# Designing a nanobody against a PqqD family protein

The target was the HPr-rel-A system PqqD family protein from Rhodoferax koreense.

Target sequence: MSLWSRAGSGEHVYREWPDEDHAVVYDAASGSTHLVELLGMEVLQLLESSPRTPAEIAEVLAARFDEQDGPAIVEYIKTTLLQLQDAGLVVSKSL

Starting nanobody, numbered sequentially along the chain: QVQLQESGGGLVQAGGSLRLSCAASGNRRSLYYMGWYRQAPGKEREFVAAIFRPGVANYADSVKGRFTISRDNAKNTVYLQMNSLKPEDTAVYYCASGFKQYWGQGTQVTVSS

Predicted starting complex, target first:
């Protein structure tokens, strides 16, 4: 089980466009600009308020979380979190 | 607002194939996770297959290797190619989106022996 939080305490500025599958995240502390998939932006925004586990993120995003396809949704969110971590936007710690 | 319309159901012999379509309207966020679920008479609705907008798909064990889900994001349409059909695949097949928040009316699939 892992707890995920955003990296650092700097301001993030988000920009998205109506017909684009990606959004841009600007990290004011580092001056870095990142292209993130739309789900990645939503995950990052959820983590701005508090650290969360992948299951907690899935439960916020899924209107009807259950055992049939819930594990596949959680696995997709873990993949998304790893991509955000590779970009330096989130960190994790073991519980 | 999301609207979902299934098509492609019908009667088919065991061993046969069908292709279901789900035409959707809605924004990319509400259509991000789309899938197919089915309900046979007297049974609970069960997961069949689902696909995320970038194309990552997941399947119930009972259909792996026989069914293929795909999507065309330009048309907002999701497809279920069903091969090697069995009588136990007989059900009403529902399209869902929005992480199962929105549902279509369903299309009947009947597989005769």
């Amino acid at each position: 089980m892992s707890l995920w939080s955003r990296a650092g305490s700097g301001e993030h500025v988000y920009r998205e466009w109506p017909d684009e599958d990606h959004a841009v995240v600007y990290d004011a502390a580092s001056g870095s600009t990142h292209l993130v998939e739309l789900l990645g932006m939503e995950v990052l925004q959820l983590l701005e308020s508090s650290p969360r586990t992948p299951a907690e993120i899935a439960e916020v995003l899924a209107a009807r979380f259950d055992e049939q396809d819930g594990p596949a949704i959680v696995e997709y969110i873990k993949t998304t979190l790893l991509q955000l971590q590779d970009a330096g936007l989130v960190v994790s710690k073991s519980l | 607002q999301v609207q979902l319309q299934e098509s492609g159901g019908g009667l088919v012999q065991a061993g046969g194939s069908l292709r279901l379509s789900c035409a959707a309207s809605g924004n990319r966020r509400s259509l991000y996770y789309m899938g197919w679920y089915r309900q046979a008479p007297g049974k609970e609705r069960e997961f069949v297959a689902a696909i995320f907008r970038p194309g990552v798909a997941n399947y119930a064990d009972s259909v792996k290797g026989r069914f293929t889900i795909s999507r065309d994001n330009a048309k907002n349409t999701v497809y279920l190619q069903m091969n090697s059909l069995k009588p136990e695949d007989t059900a009403v097949y529902y399209c869902a989106s929005g992480f199962k928040q929105y549902w279509g009316q369903g299309t009947q699939v009947t597989v005769s022996s």

All structures and binding outcomes described here were computed, and none was measured.

1. Y32F, in CDR1, was predicted to be neutral, and the starting design remained the current lead. The binder's tyrosine had hydrogen-bonded to target E37 and Y76 while lying against both and L39. Phenylalanine lost both bonds and all contact with E37 but still touched L39 and Y76, suggesting that the ring mattered more than its hydroxyl.

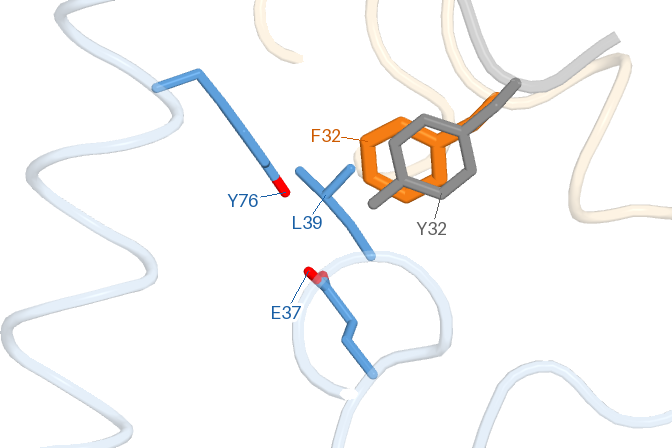
Y32F beside target E37, L39 and Y76, with the old side chain gray, the new one orange and target residues blue. The close-ups each come from a single predicted structure, whose polar contacts are dashed; the text follows the consensus of the predictions, so the two can differ.

2. G98F, in CDR3, gave a large predicted loss. Glycine had only grazed target A63, and the mutant could not be placed with confidence. There may have been no room for a ring, or the loop may have needed glycine's backbone freedom.

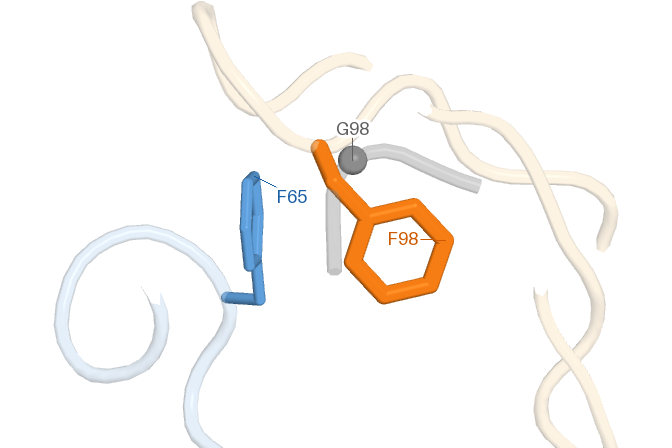
G98F with target F65.

3. R28K, in CDR1, came out ahead in the prediction and became the current lead. Arginine had hydrogen-bonded to the backbone of target W17, P18 and E20, and rested against P18, D19, E20 and L38. Lysine kept the bonds to W17 and E20 and the L38 contact. Elsewhere, binder Y32 reached target L38, and binder K100 lost its bond to the target's R64 backbone. These changes did not clearly explain the gain.

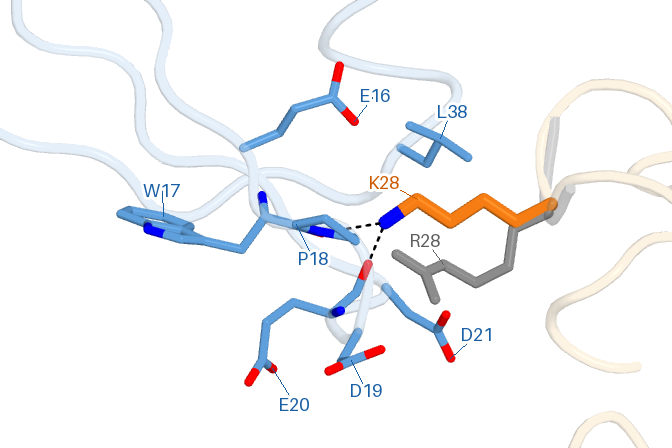
R28K with target residues E16 to D21 and L38.

4. F52R, in CDR2, made the modelled interaction much weaker. Phenylalanine had lain against the target's helical residues I73 and Y76, and arginine left no reliable binding arrangement. A flexible, charged side chain probably suited this largely nonpolar patch poorly.

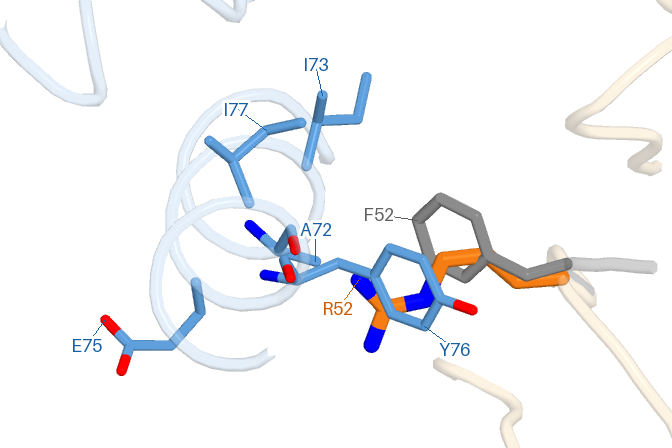
F52R laid onto the earlier design's pose, near target A72, I73 and Y76.

5. F99Y, in CDR3, was predicted to be strongly deleterious. Phenylalanine had nestled against target L61, A62 and I73, and the tyrosine mutant's placement was uncertain. The added hydroxyl may have been too bulky or too polar for these hydrophobic neighbors.

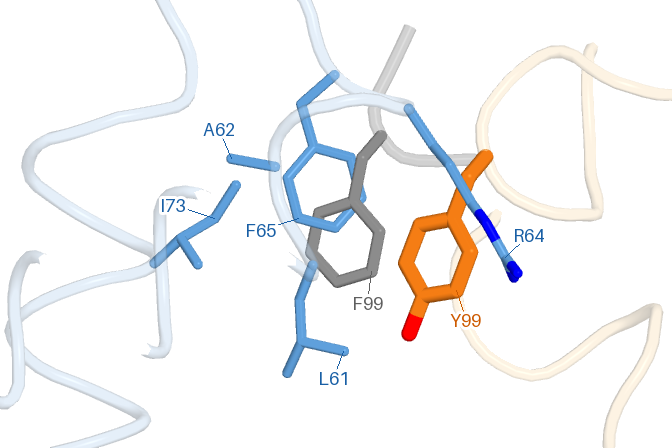
F99Y among target L61, A62, F65 and I73.

6. P54K, in CDR2, came out far behind in the prediction. Lysine touched target E37, as proline had, but formed no salt bridge. Binder Y32 lost its E37 contacts and its hydrogen bond to target Y76, while binder Y32 and K100 gained bonds to the target backbone at L38 and R64, respectively. Since Y32F had shed the same contacts with little effect, the loss of proline's hold on the loop shape was a likelier cause.

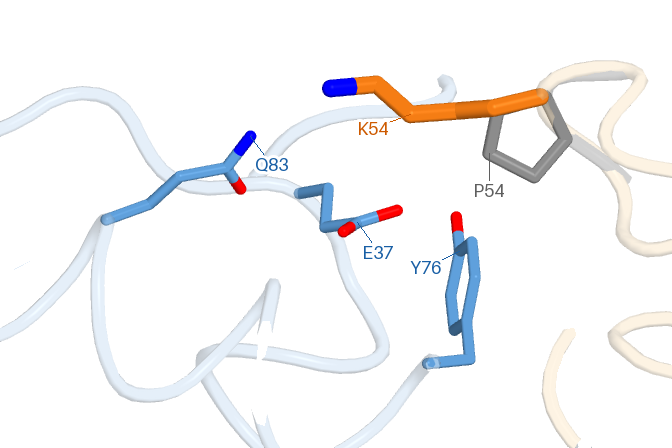
P54K with target E37, Y76 and Q83.

7. K28Y, in CDR1, produced a large predicted loss. Lysine had donated hydrogen bonds to the target backbone at W17 and E20 and touched L38, whereas tyrosine yielded no trustworthy complex. A bulky, neutral ring was probably a poor match for carbonyl groups in an acidic loop.

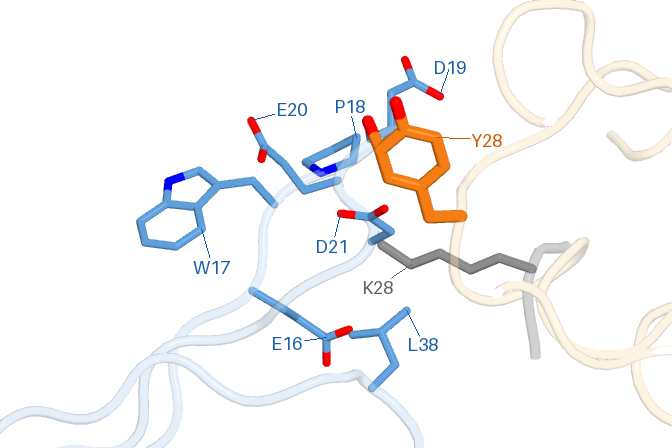
K28Y with target residues E16 to D21 and L38.

8. With K100S, in CDR3, the modelled interaction became far weaker. Lysine had formed salt bridges with target D66 and D69, and the serine mutant had no well-defined docking. Serine was probably too short to engage this acidic loop.

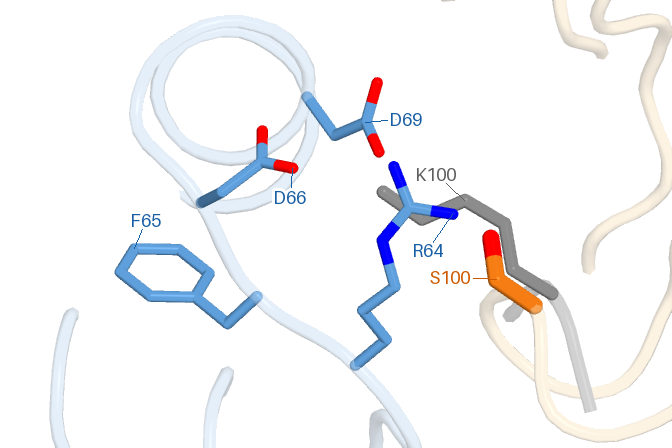
K100S near target R64, F65, D66 and D69.

9. F99I, in CDR3, fell well behind the current lead in the prediction. The ring that had met target L61, A62 and I73 was gone, and the mutant's position was unresolved. Taken with F99Y, this suggested that the site needed phenylalanine's shape as well as its hydrophobicity.

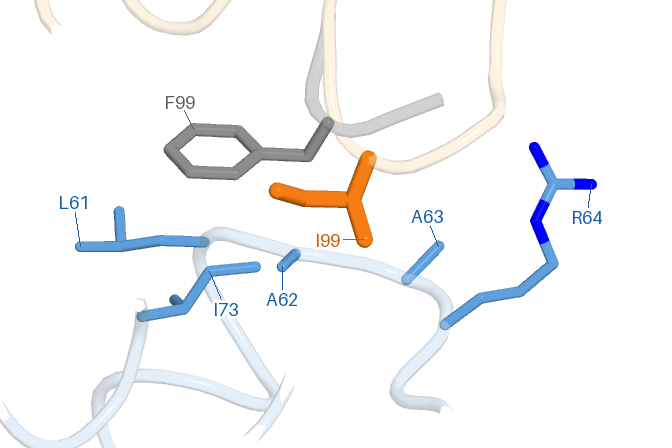
F99I laid onto the earlier design's pose, near target L61, A62 and I73.

10. F52Y, in CDR2, was predicted to be highly deleterious. Although tyrosine retained the ring that had touched target I73 and Y76, no dependable complex emerged. Both substitutions here had added length and polarity, which this patch apparently could not accommodate.

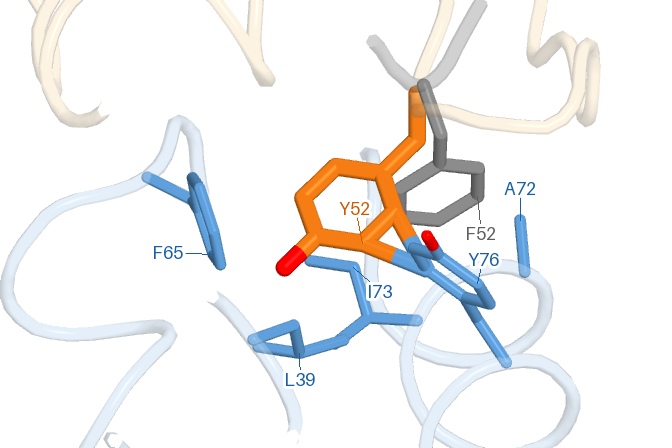
F52Y with target L39, A72, I73 and Y76.

11. K100H, in CDR3, brought a predicted gain, and this mutant, which also carried R28K, became the current lead. Histidine exchanged lysine's salt bridges with target D66 and D69 for a hydrogen bond to D69 and close contact with E67. Binder framework residue Y37 settled against target D69, while binder Y32 left target L38. A compact polar ring may have fitted the loop better, and the salt bridges appeared dispensable.

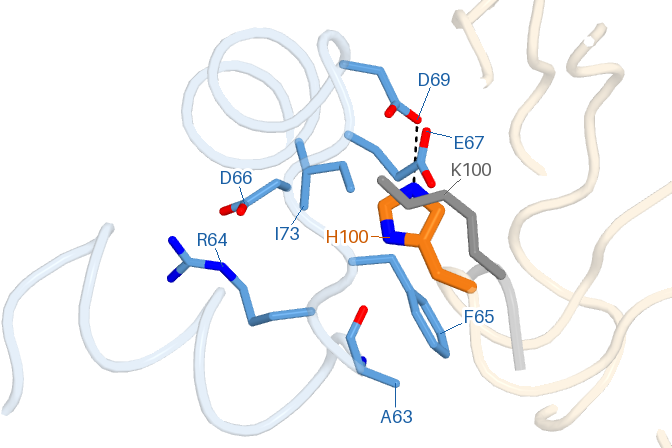
K100H with target D66, E67 and D69.

12. K28T, in CDR1, sharply weakened the modelled interaction. In the current lead, lysine had bonded to the backbone of target W17, P18 and E20 and touched P18 and L38. The threonine mutant could not be docked reliably, plausibly because it lacked both the reach and the charge.

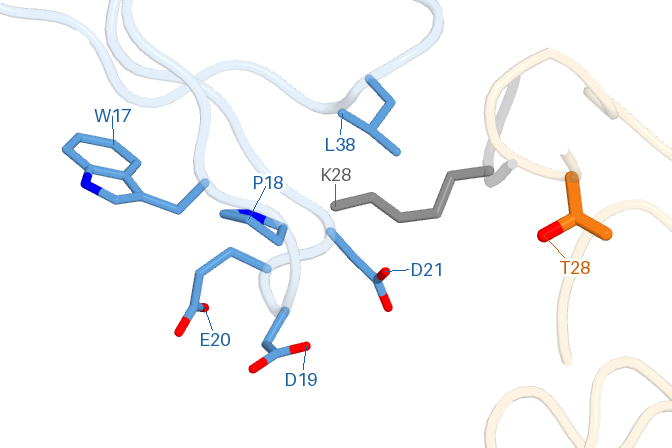
K28T laid onto the earlier design's pose, near target W17, P18, E20 and L38.

13. K28R, in CDR1, was predicted to be about neutral, so lysine stayed. Arginine kept lysine's backbone bonds and added contact with target D19 and E20 and a salt bridge to D21, which binder R53 also pressed against. The extra contacts brought no predicted benefit. Lysine's earlier advantage did not recur alongside binder H100, suggesting that either long, positive side chain could serve.

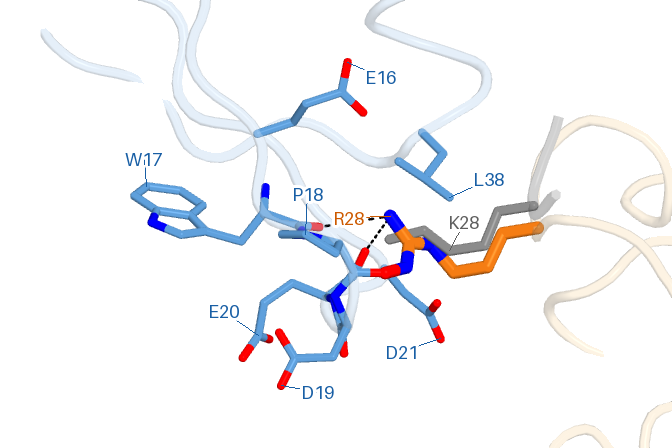
K28R with target residues E16 to D21 and L38.

14. Q101S, in CDR3, led to a large predicted loss. Glutamine had rested against target A63, and serine left the binding geometry in doubt. That modest contact did not readily explain so large an effect, and glutamine may also have supported the binder's loop.

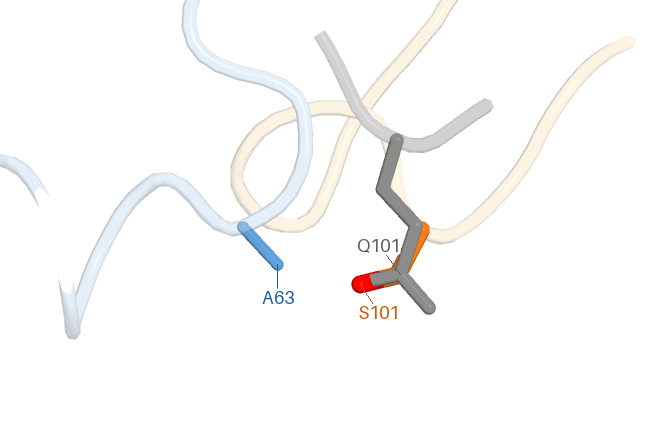
Q101S beside target A63.

15. H100N, in CDR3, came out far behind in the prediction. Asparagine preserved histidine's hydrogen bond to target D69 but lost the contact with E67. The bond alone was evidently insufficient, and histidine's larger ring surface probably contributed.

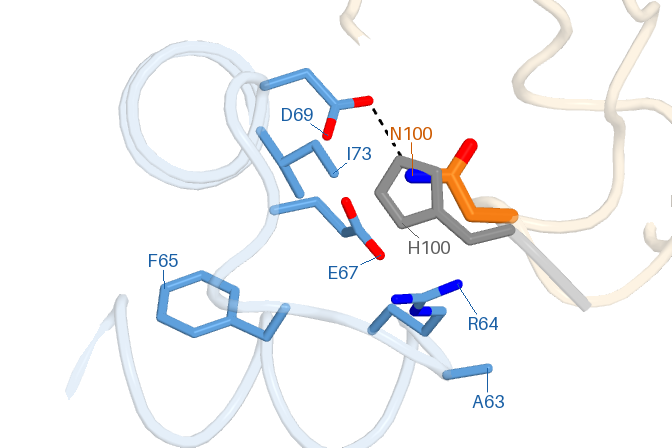
H100N with target E67, D69 and I73.

16. For R29G, in CDR1, the modelled interaction was much weaker. Arginine had lain against target helix residue E42 and formed a salt bridge with it, while the glycine mutant had no credible placement. The substitution removed that charge pair and may also have loosened the loop.

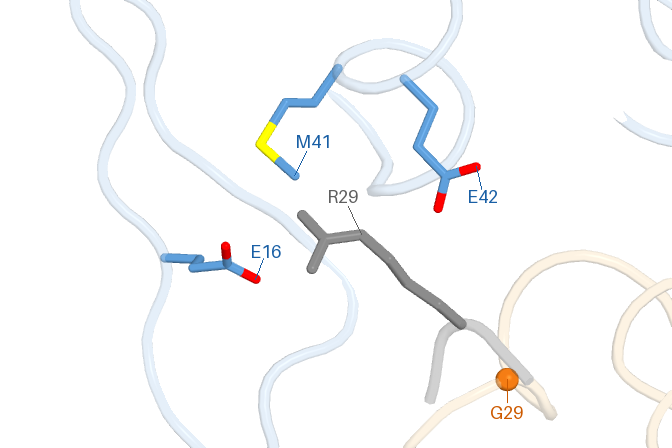
R29G near target E16, M41 and E42.

17. Y33R, in CDR1, was predicted to be strongly deleterious. Tyrosine had hydrogen-bonded to target D69 and lain against D69 and I73. Arginine gave no convincing complex despite the acidic neighbor, suggesting that charge could not replace a ring serving both polar and nonpolar partners.

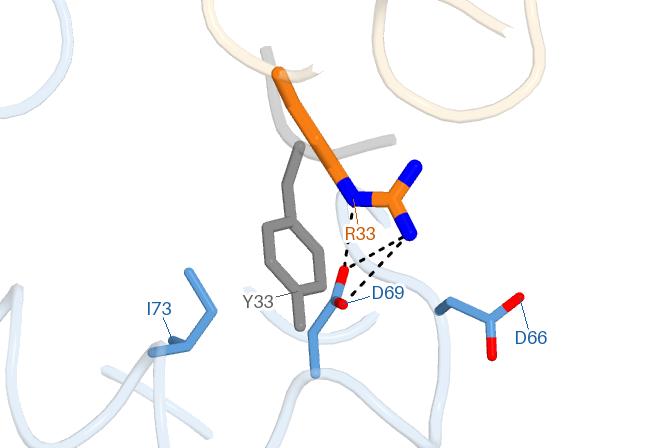
Y33R with target D66, D69 and I73.

18. H100F, in CDR3, resulted in a large predicted loss. Histidine had touched target E67 and hydrogen-bonded to D69, and the phenylalanine mutant's docking was unreliable. Its ring could not supply that bond. Together with serine and asparagine, it suggested that this position needed both enough size and a hydrogen-bond donor.

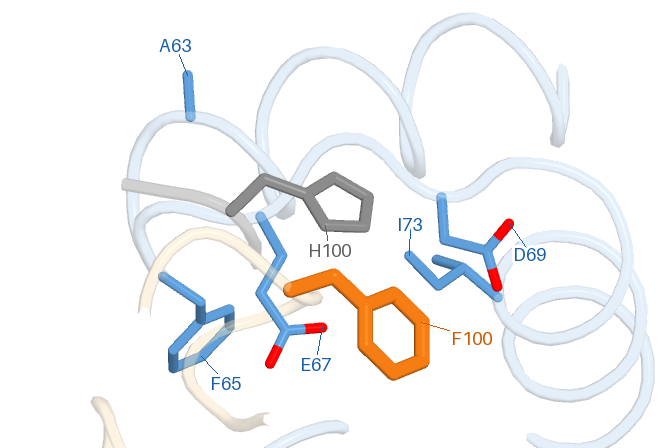
H100F with target F65, E67 and D69.

The best design carried R28K and K100H. It came out far ahead of the starting nanobody in the prediction, with a confidently modelled interface.

Final sequence: QVQLQESGGGLVQAGGSLRLSCAASGNKRSLYYMGWYRQAPGKEREFVAAIFRPGVANYADSVKGRFTISRDNAKNTVYLQMNSLKPEDTAVYYCASGFHQYWGQGTQVTVSS

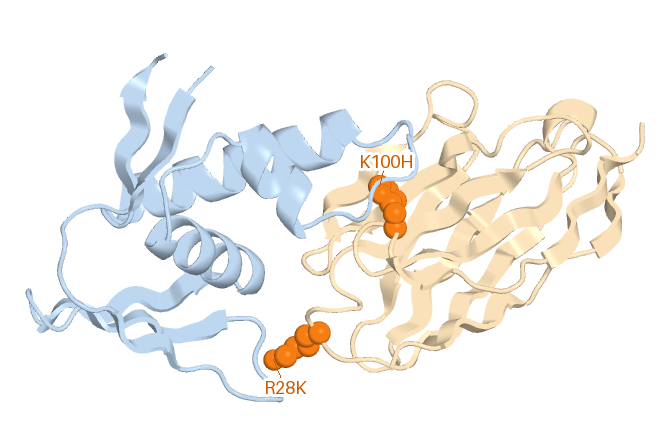
The final complex, with the target pale blue, the binder pale orange and the side chains changed by R28K and K100H as orange spheres.

The predictions favored a binder that covered the target's hydrophobic patch with closely fitting rings. Phenylalanine was preferred at binder position 52, against target I73 and Y76, and at 99, against L61, A62 and I73, where its backbone also hydrogen-bonded to that of A63. Binder position 32 accepted tyrosine or phenylalanine against target L39 and Y76.

Around that patch, the acidic surfaces favored different partners. Binder position 28 called for lysine or arginine, long enough to reach the backbone of the target's W17 to E20 loop, and binder R29 paired with target E42. Near target D69, the predictions preferred tyrosine at binder position 33 and histidine at 100, with lysine the next best there. Binder Y37, R45 and F47 in the framework, and R53, V56 and N58 in CDR2, also made contacts but were never varied.

The predictions argued against adding a hydroxyl to binder F52 or F99, replacing F99 with isoleucine, and putting arginine at 33 or 52. They also disfavored short side chains or wholly nonpolar rings at 100, short or aromatic ones at 28, and the substitutions tried at binder R29, P54, G98 and Q101. On this target, fit appeared to matter more than added positive charge or extra contacts.